# Design review: a minibinder for a DUF1843 domain-containing protein

The site on this DUF1843 domain-containing protein from Methylobacteriaceae asks for several kinds of chemistry at once. A helical surface rich in valine and isoleucine needs nonpolar cover. At one end, arginines and a glutamate present opposite charges, while at the other a tyrosine and the neighboring backbone offer hydrogen bonds.

Target sequence: MRGYEGNAQVMADVATVIEQAQREGRDLATALRIARVTLAYVSGPEPEPDQARALEALDQQLRALSD

Starting binder, 94 residues: SLEEYKRMFDEIFGNVSPENAVETEEGLKILVQRIYHETESKEVRKIAKQAFFLKADLKVLLEELDDLEEIREVLEEFLPKIREKLEEIFEILQ

Here is the predicted structure of the unmutated complex.
């Protein structure tokens, strides 16, 4: 997978999922959980580097909201 | 293969109940992931992504529920939507 271009696309896809969940009435914490799970499904058992970074970023955001 | 996907589909949707919602959710995850990662069709991959979203939403909701009536309501809302996406995929793959 292309690193720089792949990273931008992964983050755009994540943003799209978050926005869709919020349009359907989910709060931000729930929308982030949905996006995290969706990205994990797309990434599979061996995520590409850009996918792994996005998963970690989502985990960090979710931990921050739980504090 | 399409035959294996349909077999998995029938097993999942033939055994739905609030009591086995976790197993149903897990089975759907495995099925949709296999389709998504095995297909060469861009159209099928797009529909599988839609199913992933619905599936992720279902999983997040189920994680907060332990009442069988509430679980039944969530399954009744989400499973037909996910079933529809899978049936669309099967129609393309035939």
């Amino acid at each position: 997978m292309r690193g720089y271009e792949g990273n931008a696309q992964v983050m755009a896809d994540v943003a799209t999922v978050i926005e869709q969940a919020q349009r359907e009435g989910r709060d931000l914490a729930t929308a982030l959980r949905i996006a995290r799970v969706t990205l994990a499904y797309v990434s599979g058992p061996e995520p590409e580097p850009d996918q792994a970074r996005a998963l970690e970023a989502l985990d960090q955001q979710l931990r921050a909201l739980s504090d | 293969s399409l035959e294996e996907y349909k077999r998995m589909f029938d097993e999942i949707f033939g055994n739905v109940s609030p009591e086995n919602a976790v197993e149903t959710e897990e089975g759907l995850k495995i099925l949709v992931q296999r389709i998504y990662h095995e297909t060469e069709s861009k159209e099928v991959r797009k529909i599988a992504k839609q199913a992933f979203f619905l599936k992720a939403d279902l999983k997040v909701l189920l994680e907060e529920l332990d009442d069988l009536e509430e679980i039944r309501e969530v399954l009744e809302e989400f499973l037909p939507k996910i079933r529809e996406k899978l049936e669309e995929i099967f129609e393309i793959l035939q």

The binder's second helix meets target Tyr41 and Val42. Its third helix runs from that pair across target Val37 and Ile34 to Arg26 and Arg33, reaching Val17 along the way.

All structures and binding effects described here are computed, and none has been checked by experiment. A script chooses the changes, always in the binder. Each mutant is compared with the reference, the best design so far, which is initially the starting binder.

## The helical face from target Arg33 to Val42

For Tyr36→Trp + His37→Asn + Val60→Tyr, the prediction is much weaker binding. In the reference, binder Tyr36 rests on target Val42, His37 hydrogen-bonds to the backbone of target Tyr41 and Val42, and Val60 lies against target Arg33 and Ile34. Larger side chains may crowd both ends of the site, but the mutant has no reliable modeled placement to confirm this.

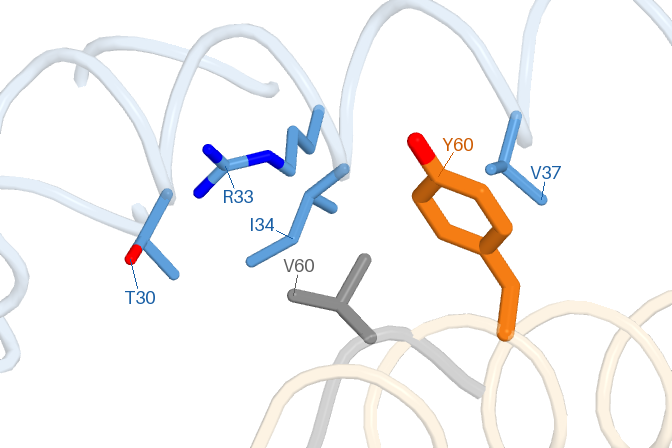
Binder Val60→Tyr is shown with the old side chain gray, the new one orange, and target Thr30, Arg33, Ile34 and Val37 blue. In every panel, a dashed line is a polar contact in that particular model; the text follows the consensus of the predictions, so the two can differ.

His37→Arg + Phe53→Ser + Asp57→Leu is computed to be strongly unfavorable against this target. Binder Phe53 spreads over target Val17, Gln20, Ala21, Glu24 and Ile34, while Asp57 forms a salt bridge with target Arg26. Serine offers little nonpolar cover and leucine has no charge, so both interactions probably suffer, although the new contacts are uncertain.

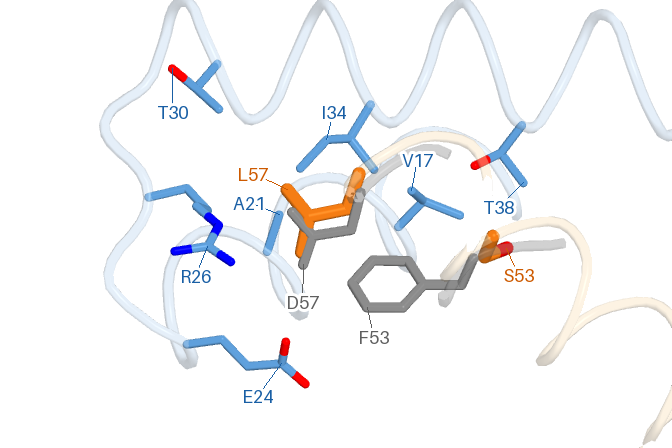
Phe53→Ser + Asp57→Leu is overlaid on the reference pose near target Val17, Arg26 and Ile34.

Introduce His37→Asn + Val60→Arg + Glu64→Asp and predicted binding declines steeply. Binder Val60 touches target Arg33, with which binder Glu64 forms a salt bridge. No dependable pose emerges, but a new arginine could repel that target residue, and the shorter aspartate may struggle to reach it.

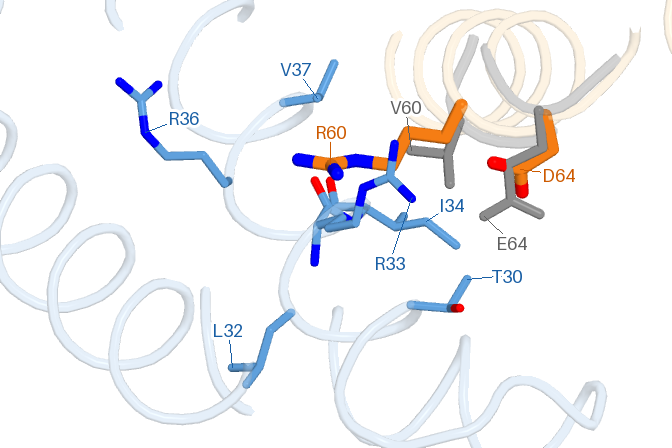
Val60→Arg + Glu64→Asp is laid onto the reference pose beside target Arg33, Ile34 and Arg36.

The modeled effect of Phe52→Arg + Phe53→Ala + Asp57→Thr is highly unfavorable. Binder Phe52 normally sits against target Tyr41 and Val42. The mutant, whose placement is unresolved, gives up two adjacent rings and the acid facing target Arg26. Lost nonpolar cover is a plausible cause, but the changes cannot be weighed separately.

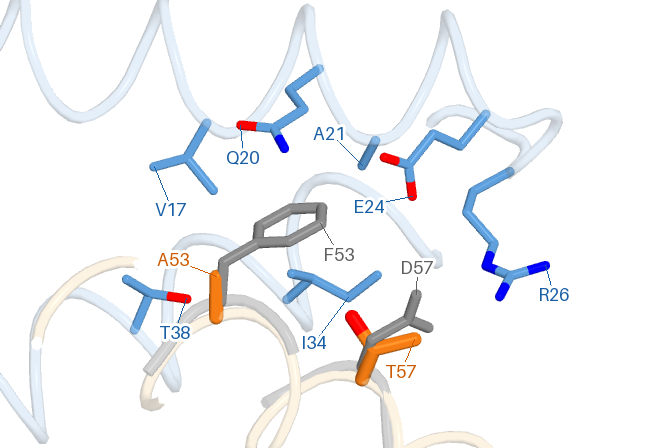
Phe53→Ala + Asp57→Thr is superimposed on the reference pose with target Val17, Arg26 and Ile34.

## Around target Tyr41

Lys29→Ile + His37→Met + Phe52→Thr is predicted to reduce binding sharply. Binder Lys29 and Phe52 contact target Tyr41 from different helices. Isoleucine and threonine branch close to the backbone and have less reach, so they may leave that ring poorly enclosed. The modeled complex is too uncertain to show whether they do.

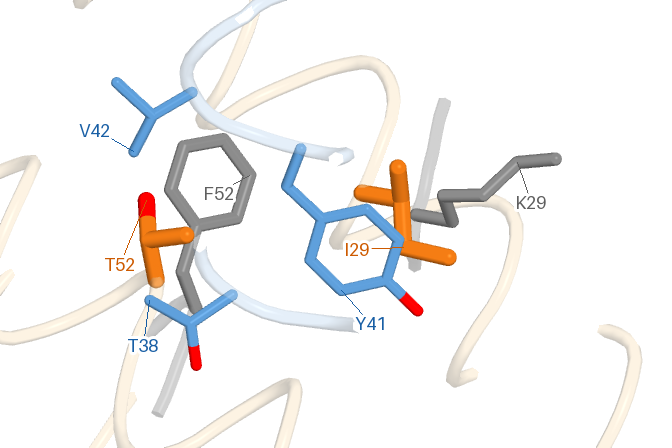
Phe52→Thr + Lys29→Ile appears beside target Thr38, Tyr41 and Val42.

With Gln33→Lys + Phe52→Asn + Phe78→Trp, the modeled pairing with the target is far less favorable. Binder Gln33 hydrogen-bonds to the backbone of target Tyr41, whereas Phe78, on the binder's fourth helix, only grazes target Arg26. The new contacts cannot be assigned, though a small polar asparagine seems a poor substitute for the nonpolar surface of binder Phe52.

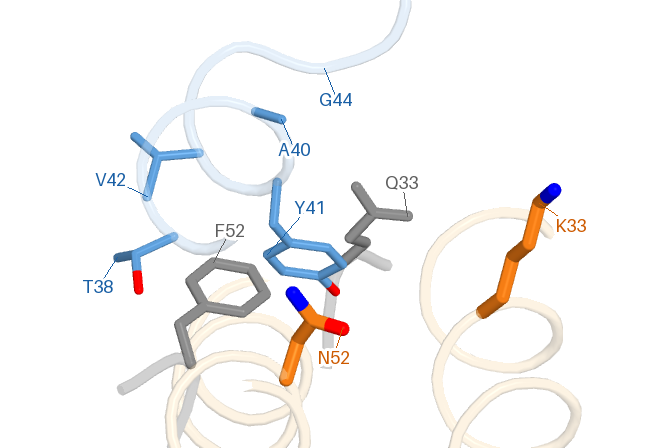
Phe52→Asn + Gln33→Lys is shown near target Ala40, Tyr41 and Val42.

Make Lys29→Val + Tyr36→Trp + Ala56→Trp and the expected result is a large loss of binding. Binder Ala56 fits against target Val37 and Thr38 in the middle of the interface. An indole in place of its methyl group could hold the helices apart, which would be consistent with the lack of a convincing pose.

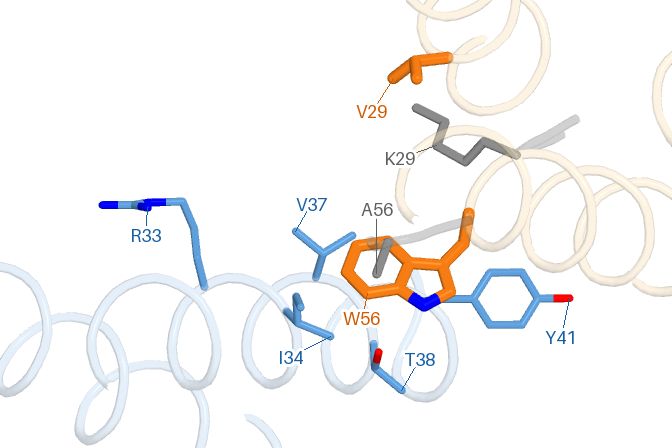
Ala56→Trp + Lys29→Val is drawn with target Val37, Thr38 and Tyr41.

## The arginine edge and the backbone contacts

For Tyr36→Phe + Asp57→Leu + Leu61→Val, the computed effect on binding is very unfavorable. Binder position 36 keeps a ring, and Leu61 only brushes target Arg26, so suspicion falls on binder Asp57. Its salt bridge to target Arg26 may outweigh the cost of sitting near the like charge of target Glu24. Without a trustworthy pose, that remains an inference.

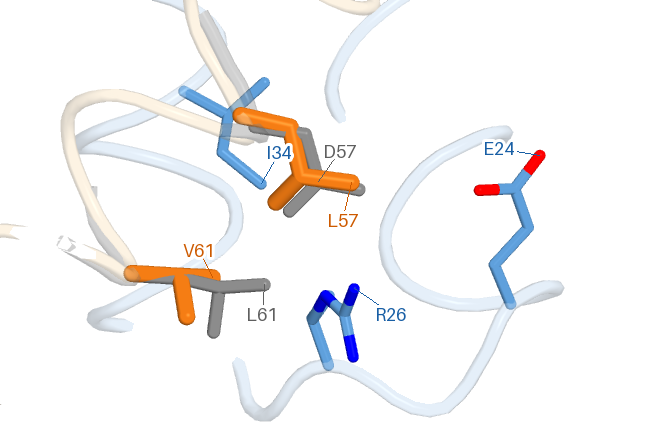
Asp57→Leu + Leu61→Val is overlaid on the reference pose near target Glu24, Arg26 and Ile34.

The prediction for Gln33→Asn + Phe52→Met + Leu54→Glu is greatly reduced binding. Asparagine may be too short to keep binder Gln33's bond to the target backbone, while methionine preserves nonpolar character at position 52. Binder Leu54 has no consistent target contact, so a charge there might act through the binder's own fold. The mutant's position is too doubtful to decide among these changes.

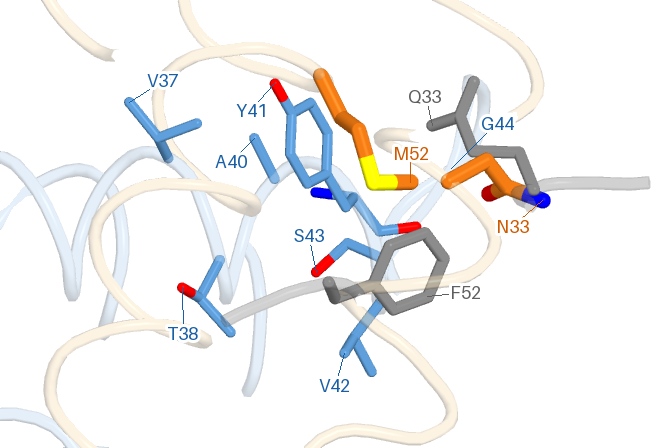
Gln33→Asn + Phe52→Met is placed on the reference pose beside target Tyr41 and Val42.

His37→Val + Asp57→Arg + Val60→Tyr makes a much poorer predicted match for the target. The binder acid that pairs with target Arg26 becomes a positive residue, and a bulky ring replaces the valine against target Arg33 and Ile34. Repulsion and crowding are both plausible, though no clear binding arrangement is found.

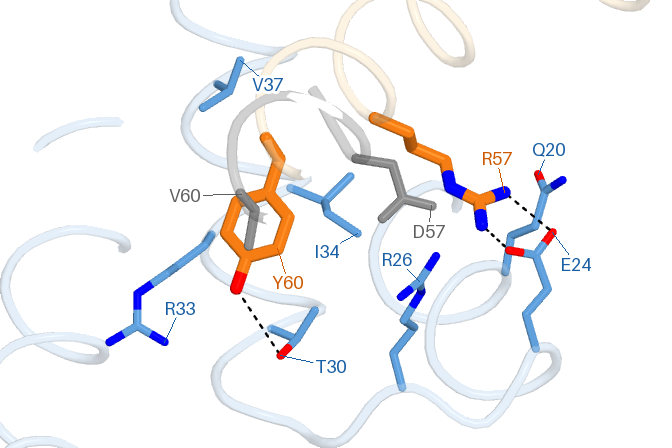
Val60→Tyr + Asp57→Arg appears with target Glu24, Arg26, Arg33 and Ile34.

Introduce Gln33→Val + Leu61→Tyr + Glu63→Gly and modeled binding falls a long way. Valine's side chain cannot hydrogen-bond to the backbone of target Tyr41, and glycine cannot replace binder Glu63's salt bridge to target Arg33. Glycine may also loosen the third helix. The new geometry is undetermined, and the starting binder remains the reference.

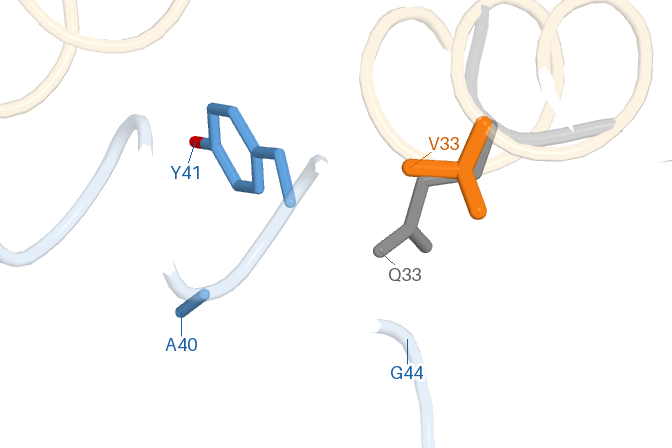
Gln33→Val is laid onto the reference pose near target Ala40, Tyr41 and Gly44.

## The nonpolar surface and its tyrosine rim

The estimated effect of Phe52→Ser + Phe53→Asn + Leu61→Tyr is severely unfavorable. The two binder phenylalanines together span target Val17, Ile34, Tyr41 and Val42. Small polar replacements would probably shield this surface poorly from water. With no credible pose, nothing shows whether the added tyrosine engages target Arg26.

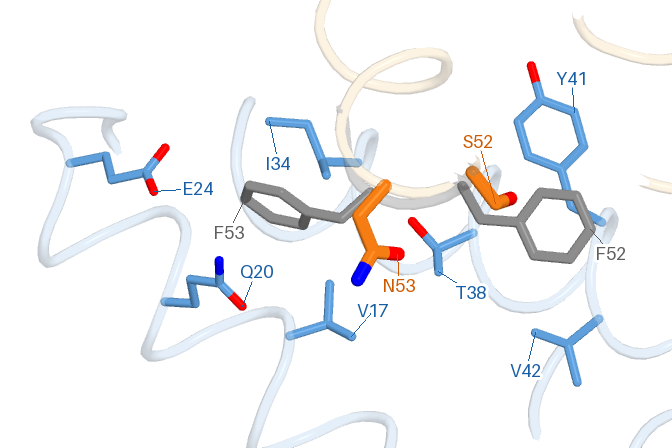
Phe53→Asn + Phe52→Ser is superimposed on the reference pose with target Val17, Ile34, Tyr41 and Val42.

Tyr36→Phe + His37→Ser + Val60→Ile is predicted to weaken binding greatly. Two changes are chemically mild: the binder ring on target Val42 loses a hydroxyl, and the side chain on target Arg33 and Ile34 gains a carbon. Serine replaces the histidine that reaches the target backbone. The mutant cannot be placed reliably, and the old contacts do not explain so large a drop.

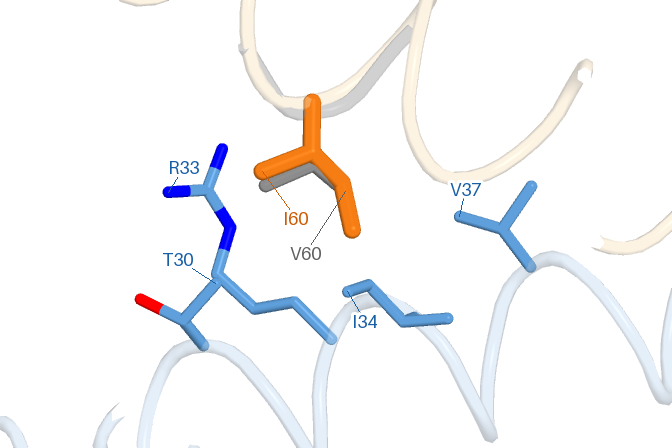
Val60→Ile is overlaid on the reference pose beside target Arg33, Ile34 and Val37.

Glu25→Tyr + Lys29→Arg + Gln33→Met is modeled as far less favorable toward the target. All three original binder residues engage target Tyr41: Glu25 by a hydrogen bond, Lys29 by packing and Gln33 by a bond to its backbone. Altering them together probably disrupts that arrangement, and no well-defined alternative appears.

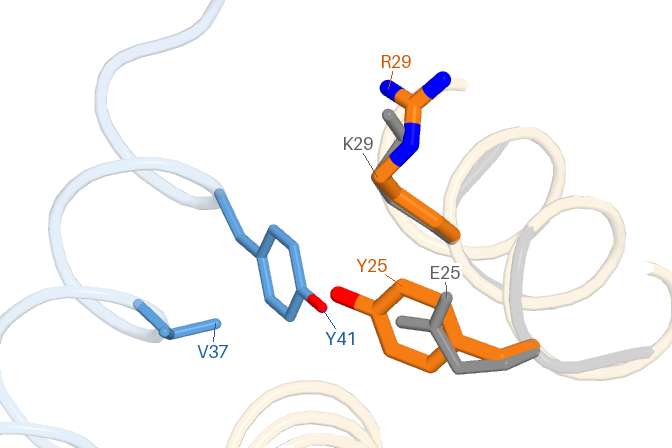
Glu25→Tyr + Lys29→Arg is placed on the reference pose near target Val37 and Tyr41.

## The Val17 patch and the Tyr41 to Gly44 stretch of the target

Make Phe53→Thr + Asp57→Ile + Glu63→Ile and the computed result is a major decline in binding. The binder loses one acid paired with target Arg26 and another paired with target Arg33, while a small, partly polar residue replaces the ring over target Val17. Any of these could contribute, as the new contacts are unresolved.

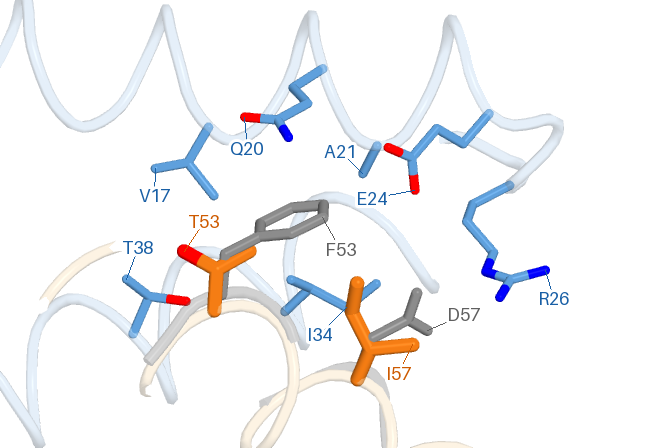
Phe53→Thr + Asp57→Ile is laid onto the reference pose with target Val17, Arg26 and Ile34.

The predicted effect of Val22→Ala + Ile30→Lys + His37→Phe is favorable. Binder Phe37 gives up histidine's hydrogen bonds to the backbone of target Tyr41 and Val42 and instead lies against target Gly44. Glycine leaves its backbone accessible to a flat ring, which may explain why phenylalanine suits this spot. Binder positions 22 and 30 make no lasting target contact before or after, but they could contribute indirectly. This mutant becomes the reference, with all three changes carried forward.

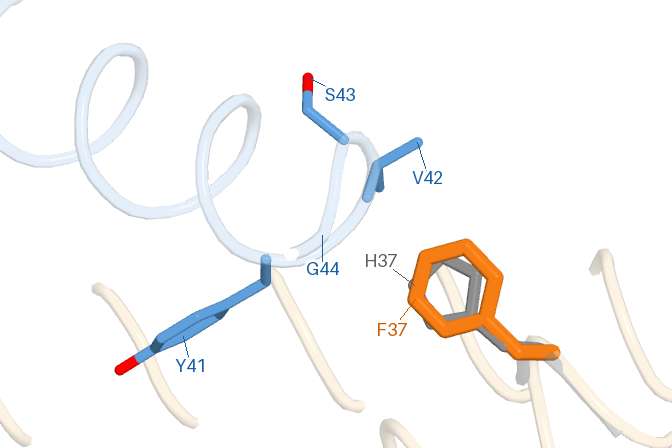
His37→Phe is shown beside target Tyr41, Val42, Ser43 and Gly44.

For Phe52→Met + Phe53→Ile + Lys55→Leu, the prediction is much stronger binding than the new reference. Binder Met52 retains the contacts with target Tyr41 and Val42, while Ile53 narrows the old ring's broad footprint to target Val17. Binder Leu55 only skims target Tyr41, losing lysine's hydrogen bond and packing. Elsewhere, binder Lys49 gains contact with target Val42, and binder Ala56 loses contact with target Ile34.

These mostly reduced contacts do not explain the gain. The new nonpolar side chains may let the helices settle together more comfortably, but none is tested alone. Phe52→Met also occurs in a much poorer mutant, so its surroundings evidently matter. All three changes are kept.

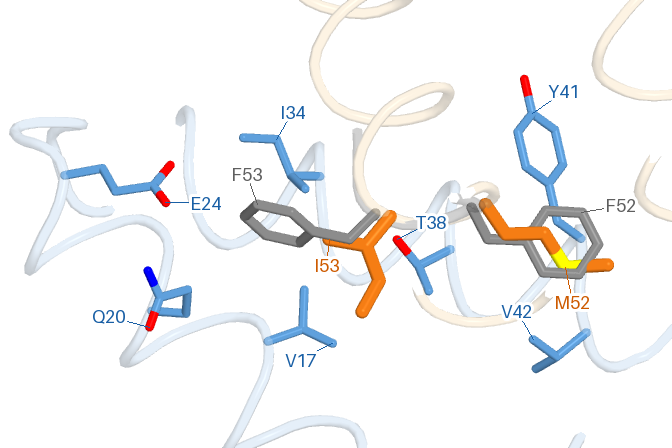
Phe53→Ile + Phe52→Met is drawn with target Val17, Ile34, Tyr41 and Val42.

## The whole interface

The best design combines Val22→Ala + Ile30→Lys + His37→Phe + Phe52→Met + Phe53→Ile + Lys55→Leu. It is predicted to bind far better than the starting binder, and its interface is modeled with confidence.

Final sequence: SLEEYKRMFDEIFGNVSPENAAETEEGLKKLVQRIYFETESKEVRKIAKQAMILLADLKVLLEELDDLEEIREVLEEFLPKIREKLEEIFEILQ

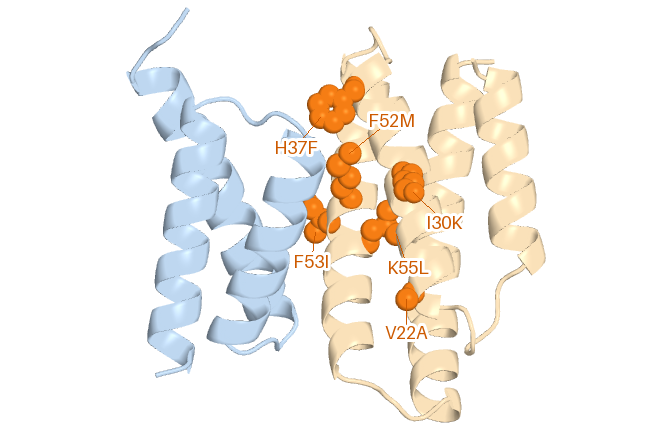
The final complex shows the target in pale blue and the binder in pale orange, with side chains that differ from the start as orange spheres.

The predictions favor a nonpolar center with polar partners at its edges. On the binder's third helix, Met52 covers target Tyr41 and Val42, and Ile53 meets target Val17. Both positions appear to need hydrophobic side chains, but neither needs a ring. Compact binder Ala56 and Val60, together with Lys59, follow the target helix from Arg33 to Thr38.

On the second helix, the favored binder keeps Glu25 and Gln33 as hydrogen-bond partners for target Tyr41, with Lys29 alongside. Its aromatic Tyr36 and Phe37 rest on target Val42 and Gly44, respectively. Complementary charges complete the interface: binder Lys49 pairs with target Asp13, binder Asp57 with target Arg26, and binder Glu63 and Glu64 with target Arg33.

Because every mutant combines changes, rules for single positions are provisional. The hydrogen bonds of binder His37 and Lys55 appear dispensable in a suitable context. The predictions argue against small or polar residues at binder positions 52 and 53, added bulk at 56 and 60, replacing Gln33, and removing the acids that face the target's arginines.